# Fitting a nanobody to a helical surface of a Glutamicibacter protein

The surface considered here is one side of a helix, together with a neighbouring loop and strand, on a putative pterin-4-alpha-carbinolamine dehydratase from Glutamicibacter. It offers a binder a mixture of hydrophobic, polar and charged side chains. All structures and effects on binding described below are predicted by computation, and none has been measured.

The target sequence is: MTSTGPLPRIESGQVPADLPDWMRDDRGLRAAYRFDSSSTALQFIVQVGLRAEQDNRHPHLDWRITTVELRLAPNQPERLSAPEMQLARHISIEASKLDAQVITGNQ

The binder is a 123-residue nanobody that starts as: EVQLVESGGGLVQPGRSLTLSCAASGFISSFDLMGWYRQAPGKQRELVAAILDEFTAYADSVKGRFTISRDNAKNSIYLQMNSLRPEDTALYYCAKAKDRGAFFFRRSDFVYWGQGTQVTVSS

The two are predicted to dock like this:
Amino acid sequence: MTSTGPLPRIESGQVPADLPDWMRDDRGLRAAYRFDSSSTALQFIVQVGLRAEQDNRHPHLDWRITTVELRLAPNQPERLSAPEMQLARHISIEASKLDAQVITGNQ
Amino acid sequence: EVQLVESGGGLVQPGRSLTLSCAASGFISSFDLMGWYRQAPGKQRELVAAILDEFTAYADSVKGRFTISRDNAKNSIYLQMNSLRPEDTALYYCAKAKDRGAFFFRRSDFVYWGQGTQVTVSS
Repeated sequence: MTSTGPLPRIESGQVPADLPDWMRDDRGLRAAYRFDSSSTALQFIVQVGLRAEQDNRHPHLDWRITTVELRLAPNQPERLSAPEMQLARHISIEASKLDAQVITGNQ
Repeated sequence: EVQLVESGGGLVQPGRSLTLSCAASGFISSFDLMGWYRQAPGKQRELVAAILDEFTAYADSVKGRFTISRDNAKNSIYLQMNSLRPEDTALYYCAKAKDRGAFFFRRSDFVYWGQGTQVTVSS
């Protein structure tokens, strides 16, 4: 019996191996990054914002000085779609270009 | 209250350059999010370049070829378009978001639009 629910909607198995920055939970995909400066964090936000607009997919974003946390959440309890996955890949690429430190979920 | 007027479009051969200008009738500052959208026939508008303060971002399709800039003294932004290709053919719009603080560049955040200037790259 699956007391946690009969249909897994968001599980780690639904995240491709090429998204190592991202953690899957019951609210979607989550990532967090630390940058060398708040100016670098803002540059990251600007790059992500343009990509999000192009993809018509807008992450929830929380900026705290040098740290940026992002969440890509589904509209319904269903699997994340290919466009959300593609945006997650782009976000990881932009973070890497700016030498971000990936913050693990232990924080 | 803010009117945006684009200019500088035209018909050019592939590989050539154009500079688009967008003059504002009301005050704009470096803290205003501004950008260039383009719309090809039968397609939706797409954001190709954005500027906020000193930071710029570009669509992958134009990165390395297009440069957005701002001249606060002239109350204007520009789009330098180099190495033009037939797929750059579009009506180009200057756009400004509502007052400052927009970080997500959503199309719905852009509330001031120009009439557009046509760029045609013939091949």

Residues are numbered sequentially along each chain, not by an antibody scheme, and belong to the binder unless assigned to the target. CDR1, CDR2 and CDR3 are the nanobody's binding loops. Each design is made from, and compared with, the incumbent, meaning the best design so far. Initially this is the starting nanobody, which the model cannot place reliably on the target.

## Leu52 to Ile, Ala57 to Gly and Arg107 to Lys

Together, these swaps are predicted to be harmful. They move a branch point and remove a methyl group in CDR2, while keeping a positive charge in CDR3. Neither version has a dependable pose, so contacts cannot explain the result.

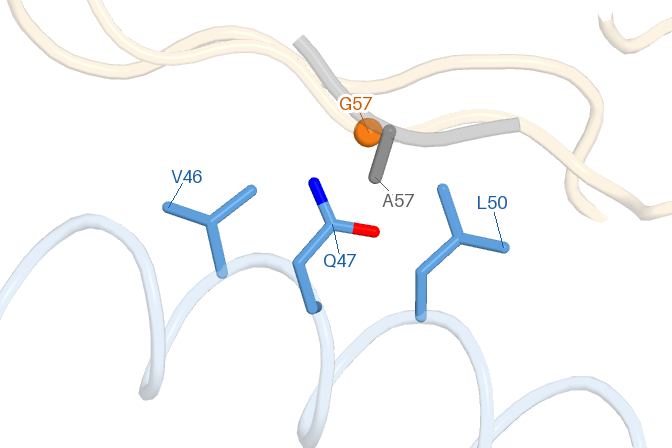
Ala57 to Gly is shown near target Val46, Gln47 and Leu50, with the old side chain gray, the new residue orange and the target's residues blue. These views use one predicted model apiece and draw its polar contacts as dashes; the text counts only contacts that most of the models share.

## Leu52 to Ile and Asp53 to Ser

Predicted affinity falls with this CDR2 pair. Serine removes a negative charge beside the reshaped hydrophobic side chain, but the binder's position remains uncertain, and neither swap is kept.

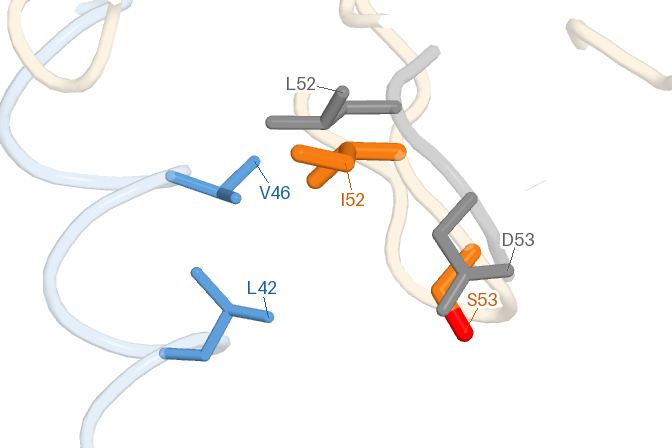
Leu52 to Ile and Asp53 to Ser appear with target Leu42 and Val46.

## Thr56 to Tyr, Phe105 to His and Arg106 to Thr

By the model, this design is less likely to bind. CDR2 gains an aromatic ring, while CDR3 takes a more polar ring and loses a charge. No reliable interface emerges to show which change matters.

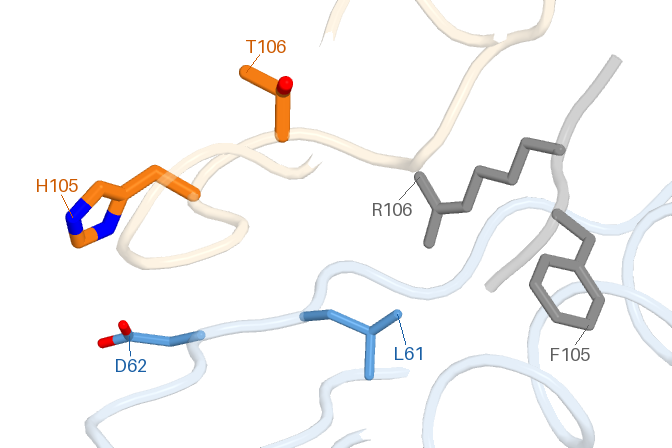
Phe105 to His and Arg106 to Thr appear near target Leu61 and Asp62, with the old binder laid onto the new pose.

## Ala97 to Pro, Arg107 to Glu and Val111 to Thr

Predicted affinity is lower after these CDR3 swaps. Proline restricts the backbone, glutamate reverses a charge and threonine adds polarity. Any of them might disturb the loop, but the placement is too uncertain to tell.

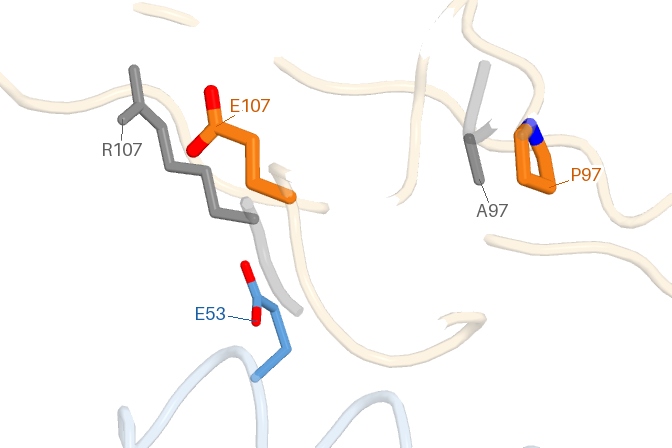
Arg107 to Glu and Ala97 to Pro are drawn with target Glu53.

## Leu52 to Gln, Tyr58 to Met and Phe103 to Tyr

This combination is predicted to be harmful. Positions 52 and 103 become more polar and position 58 loses its ring, with no trustworthy contacts before or after.

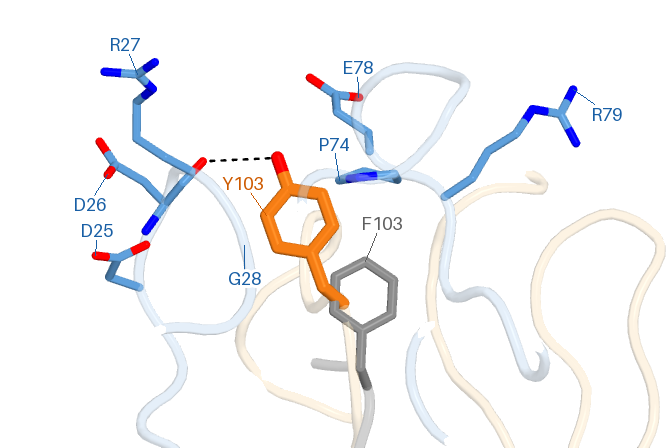
Phe103 to Tyr appears near target Asp25, Arg27, Pro74 and Glu78, with the old binder laid onto the new pose.

## Leu52 to Phe and Phe105 to Ile

The model finds the nanobody less likely to bind with these swaps. Both positions stay hydrophobic, but adding a ring to CDR2 and removing one from CDR3 leaves the pose unresolved.

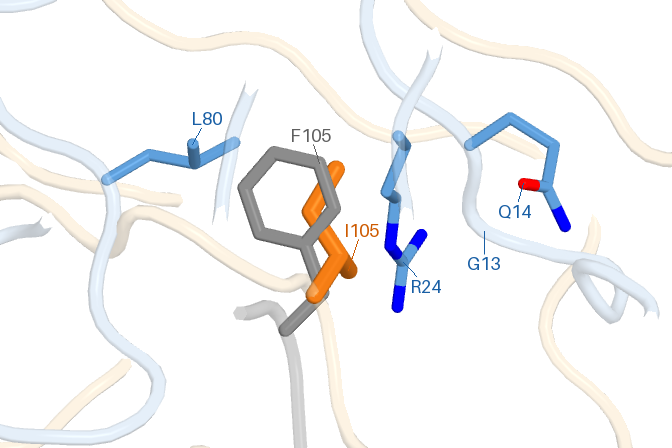
Phe105 to Ile appears near target Gln14, Arg24 and Leu80, with the old binder superimposed on the new pose.

## Arg100 to Glu, Arg107 to Pro and Ser108 to Asp

With these swaps, predicted affinity falls. CDR3 becomes markedly more acidic and acquires a backbone constraint, though no credible contacts link either to the loss. The starting nanobody remains the incumbent.

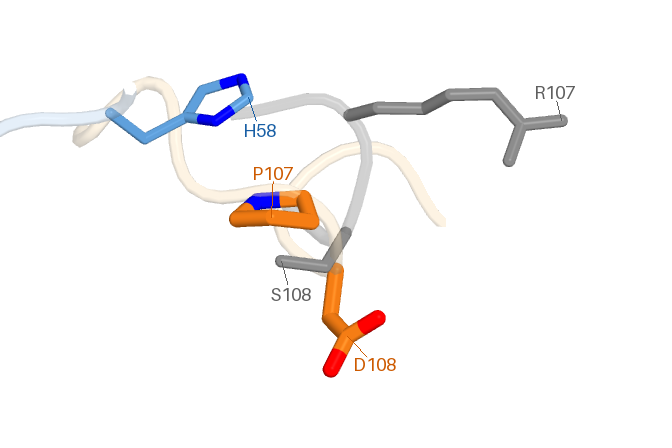
Arg107 to Pro and Ser108 to Asp appear near target His58, with the old binder superimposed on the new pose.

## Phe103 to Ile and Phe104 to Met

Predicted affinity rises sharply with this pair, and the design becomes the incumbent. The binder, previously unplaced, now takes a defined position. Ile103 in CDR3 rests against target Ile45 on the helix and Trp63 on the strand, while Met104 just reaches target Pro59 in the loop.

A compact branched side chain beside a flexible one plausibly fits this hydrophobic patch better than adjacent rigid rings. Because the swaps arrive together, neither can take the credit alone.

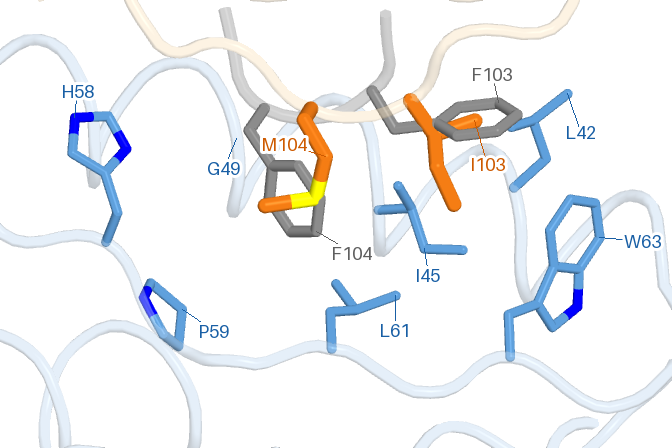
Phe103 to Ile and Phe104 to Met are shown among target Ile45, Pro59, Leu61 and Trp63.

## Arg100 to Leu and Arg106 to Phe

Replacing both arginines is predicted to be very harmful. In the incumbent, Arg100 makes no lasting target contact, whereas Arg106 lies against target His58. The variant loses its defined pose. A rigid ring may substitute poorly for arginine's flexible chain beside the target loop, although position 100 could also contribute.

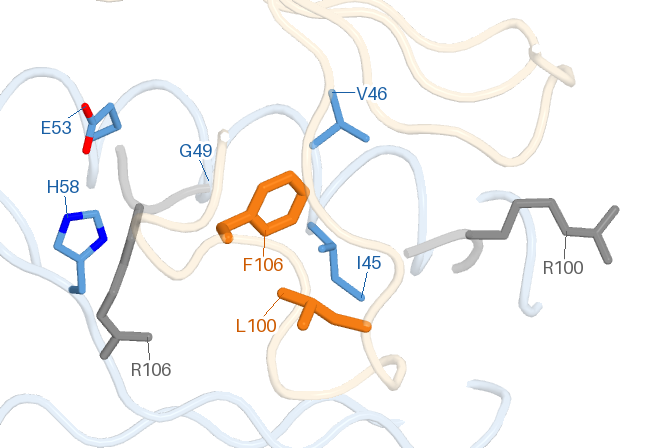
Arg106 to Phe and Arg100 to Leu are overlaid on the earlier pose, with target Glu53 and His58.

## Asp53 to Tyr, Phe55 to Tyr and Phe105 to Tyr

Predicted affinity is far lower with these tyrosines. Beforehand, Asp53 grazes target Leu42, Phe55 covers target Ser39, Leu42, Gln43 and Val46, and Phe105 meets target Val46 and Gly49. Afterwards, no reliable placement survives. The added hydroxyls may be costly to bury against the helix, or the larger residue at 53 may crowd it.

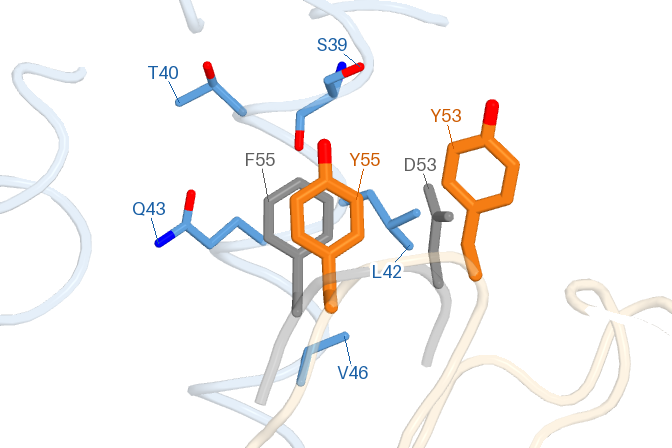
Phe55 to Tyr and Asp53 to Tyr appear beside target Ser39, Leu42, Gln43 and Val46.

## Leu33 to Pro, Leu52 to Ile and Arg100 to Ala

This set is predicted to be helpful, and all three swaps pass into the new incumbent. Ile52 sits against target Val46, as leucine does before it. Neither position 33 in CDR1 nor position 100 in CDR3 holds a steady target contact in either version.

The gains appear elsewhere: Met104 now also presses on target Val48 and Gly49 and forms a backbone hydrogen bond with target His58. This suggests that CDR3 settles more closely through an indirect effect, which cannot be traced to one swap. Ile52 also occurs in earlier losing designs, so it does not guarantee improvement.

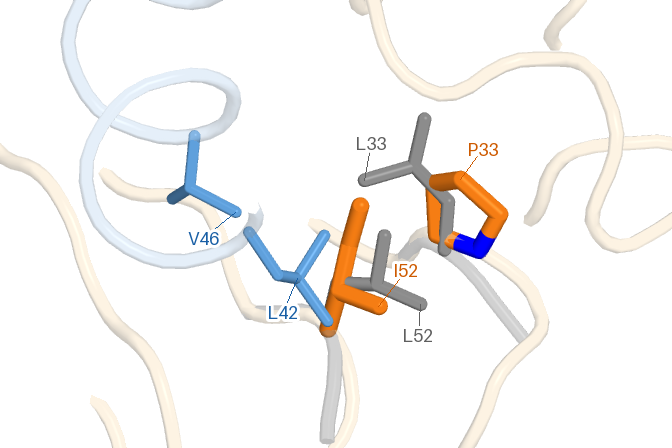
Leu52 to Ile and Leu33 to Pro are drawn with target Leu42 and Val46.

## Ala57 to Met and Arg107 to Val

By the model, these swaps leave the nanobody much less likely to bind. Ala57 nestles among target Val46, Gln47 and Leu50, and Arg107 makes a backbone hydrogen bond with target Glu53. The variant has no dependable pose. Methionine may be too large so near the helix, and branched valine may shift the CDR3 backbone.

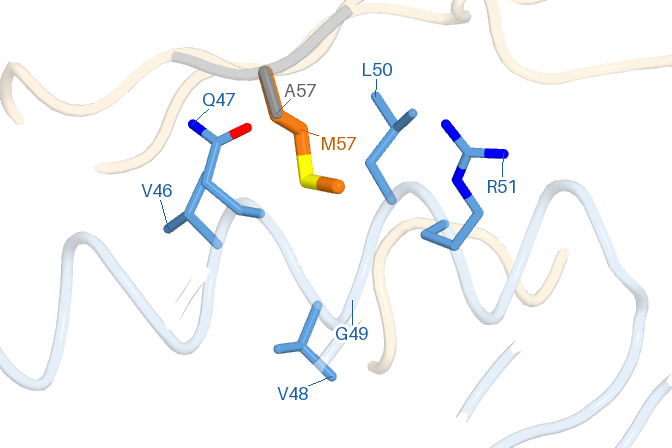
Ala57 to Met is overlaid on the earlier pose beside target Val46, Gln47 and Leu50.

## Ile52 to Leu and Phe105 to Tyr

Predicted affinity falls steeply for this pair. The incumbent sets Ile52 against target Val46 and Phe105 against target Val46, Gly49 and Leu50, whereas the variant cannot be placed reliably. Since Leu52 is compatible with a defined pose in an earlier incumbent, suspicion falls on the tyrosine hydroxyl facing a nonpolar surface, though that swap is not isolated.

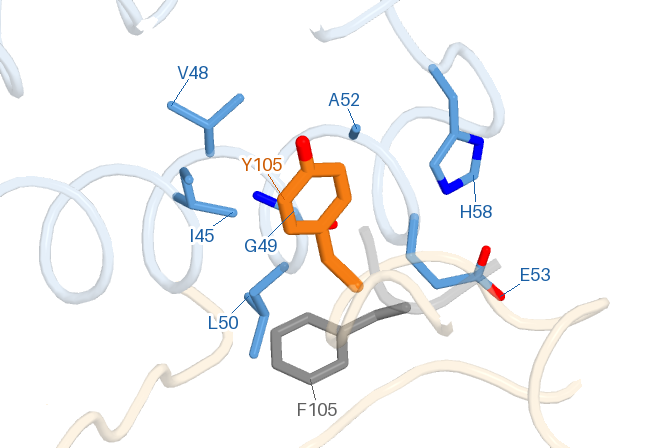
Phe105 to Tyr is overlaid on the earlier pose near target Gly49, Leu50, Glu53 and His58.

## Ile103 to Phe and Met104 to Phe

Restoring the original phenylalanines is predicted to be strongly harmful. Before the swaps, Ile103 contacts target Ile45 and Trp63, while Met104 lies among target Val48, Gly49, Pro59 and Leu61, with a backbone hydrogen bond to target His58. The pose becomes uncertain again, supporting the inference that this patch cannot accommodate both rings.

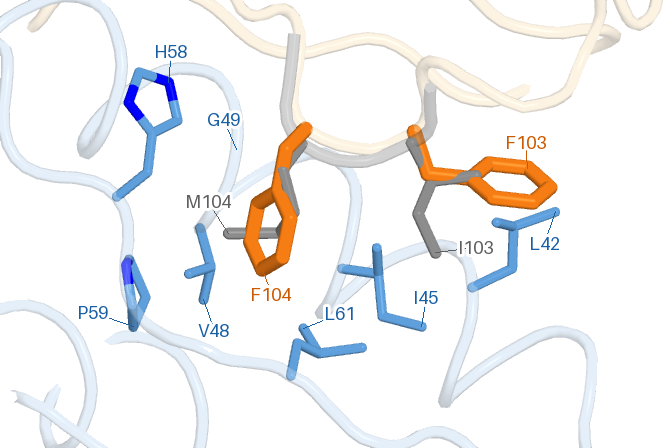
Met104 to Phe and Ile103 to Phe appear among target Ile45, Val48, Pro59 and Leu61.

## Ile52 to Pro, Thr56 to Ser and Ile103 to Phe

Predicted affinity is much lower for this design. The replaced Ile52 touches target Val46, Thr56 has a backbone hydrogen bond to target Gln47, and Ile103 bridges target Ile45 and Trp63. No convincing interface remains. Proline could distort CDR2 and phenylalanine could crowd the patch, but their effects cannot be separated from serine's.

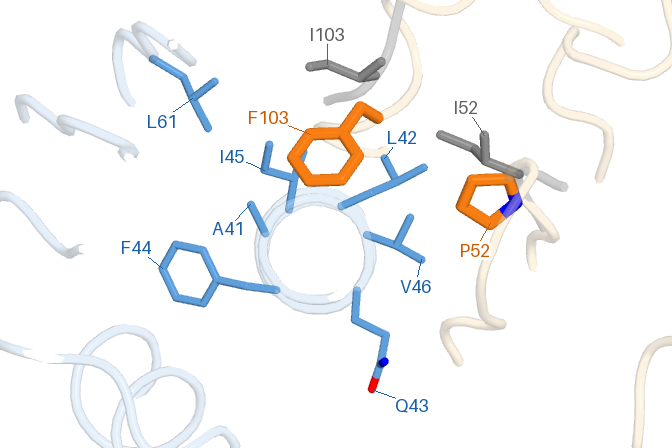
Ile103 to Phe and Ile52 to Pro are overlaid on the earlier pose with target Leu42, Ile45, Val46 and Leu61.

## Ala50 to Ser and Ile103 to Val

The model makes binding far less likely with these swaps. Ala50 in CDR2 only brushes target Leu50, and Ile103 rests on target Ile45 and Trp63. Both changes are small, yet the defined pose is lost. Valine may underfill the patch, or serine may bring an unsatisfied hydroxyl near the target leucine.

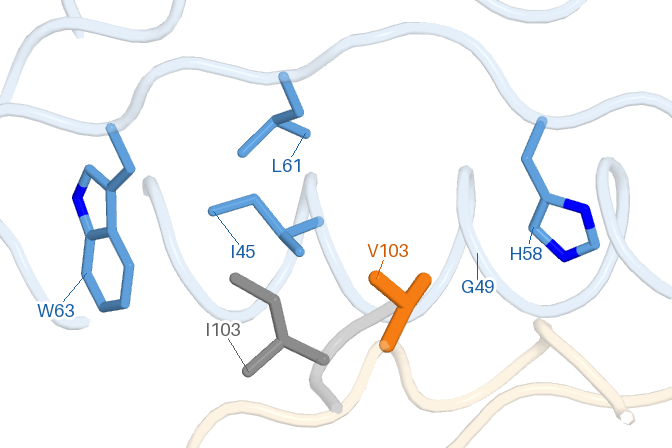
Ile103 to Val is overlaid on the earlier pose beside target Ile45, Leu61 and Trp63.

## Ala57 to Phe and Ala59 to Met

Enlarging these CDR2 alanines makes predicted affinity fall sharply. Here a pose persists. Phe57 keeps alanine's contact with target Val46 but trades target Gln47 and Leu50 for Gln43. Met59 only skims target Gln54, against which Ala59 sits closely.

Elsewhere, Ile103 gains contact with target Leu42, and Met104 with target Ile45. However, framework Tyr37 and Glu46 lose their hydrogen bonds to target Glu53 and Gln54, respectively, and Leu47 leaves target Glu53. The added bulk seems to tilt the framework away from the helix, at a cost the new packing does not repay.

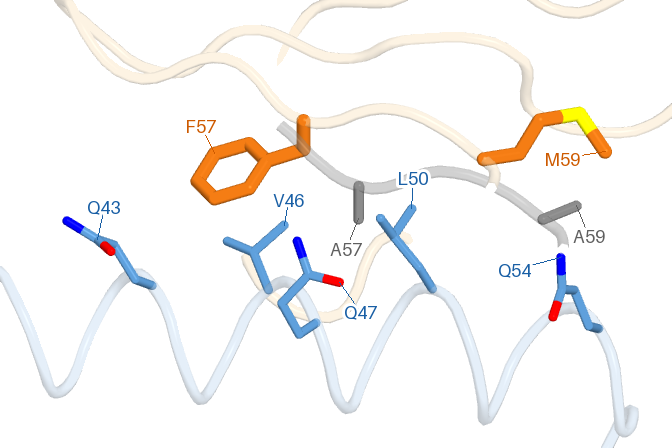
Ala57 to Phe and Ala59 to Met appear along target Gln43, Val46, Gln47, Leu50 and Gln54.

## Ala50 to Gly, Ala57 to Arg and Tyr58 to Lys

These swaps are predicted to be very harmful. Ala50 and Tyr58 lightly touch target Leu50, and Ala57 fits against target Val46, Gln47 and Leu50, but the variant's placement is unreliable. Arginine probably brings too much bulk, as well as charge, to this close approach, although the other swaps may share the blame. The incumbent stands.

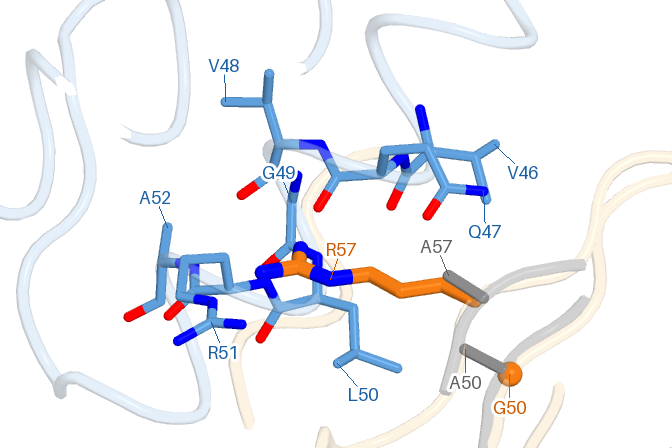
Ala57 to Arg and Ala50 to Gly are overlaid on the earlier pose near target Val46, Gln47, Leu50 and Arg51.

## What the target asks of a binder

The best design overall carries Leu33 to Pro, Leu52 to Ile, Arg100 to Ala, Phe103 to Ile and Phe104 to Met. Its interface is modelled with confidence, and its predicted affinity is far higher than the starting nanobody's.

Its sequence is: EVQLVESGGGLVQPGRSLTLSCAASGFISSFDPMGWYRQAPGKQRELVAAIIDEFTAYADSVKGRFTISRDNAKNSIYLQMNSLRPEDTALYYCAKAKDAGAIMFRRSDFVYWGQGTQVTVSS

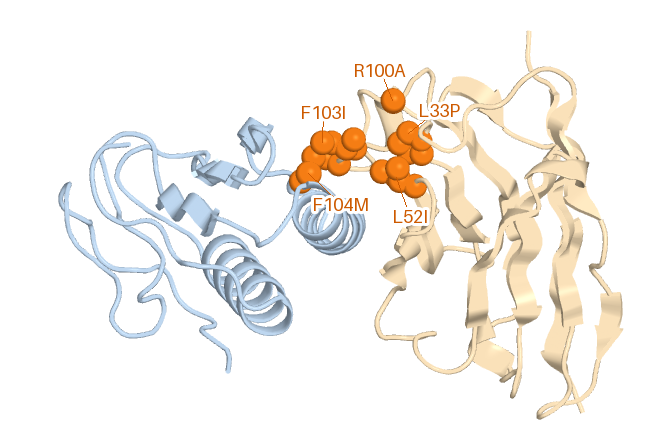
The whole final complex shows the target in pale blue and the binder in pale orange, with side chains that differ from the start as orange spheres.

The predictions favor nonaromatic hydrophobic side chains where the target's helix meets its loop and strand: Ile103 against target Ile45 and Trp63, and flexible Met104 among target Val48, Gly49, Pro59 and Leu61. Along the helix, they favor Ile52, the nonpolar rings of Phe55 and Phe105, and a small Ala57, all gathered around target Val46. Ala59 stays small beside target Gln54, and Arg106 lies against target His58.

Polar contacts border this core. Framework Tyr37 hydrogen-bonds to target Glu53, Glu46 and the Leu47 backbone to target Gln54, and Asp60 forms a salt bridge with target Arg51. Thr56 and Arg107 add backbone hydrogen bonds to target Gln47 and Glu53, respectively.

Every design combines swaps, so preferences at single positions remain inferences. Within that limit, the predictions argue against paired rings at 103 and 104, hydroxyls on the rings at 55 and 105, and bulky residues at 57 and 59. They favor a close hydrophobic fit that leaves the framework near enough to keep its hydrogen bonds.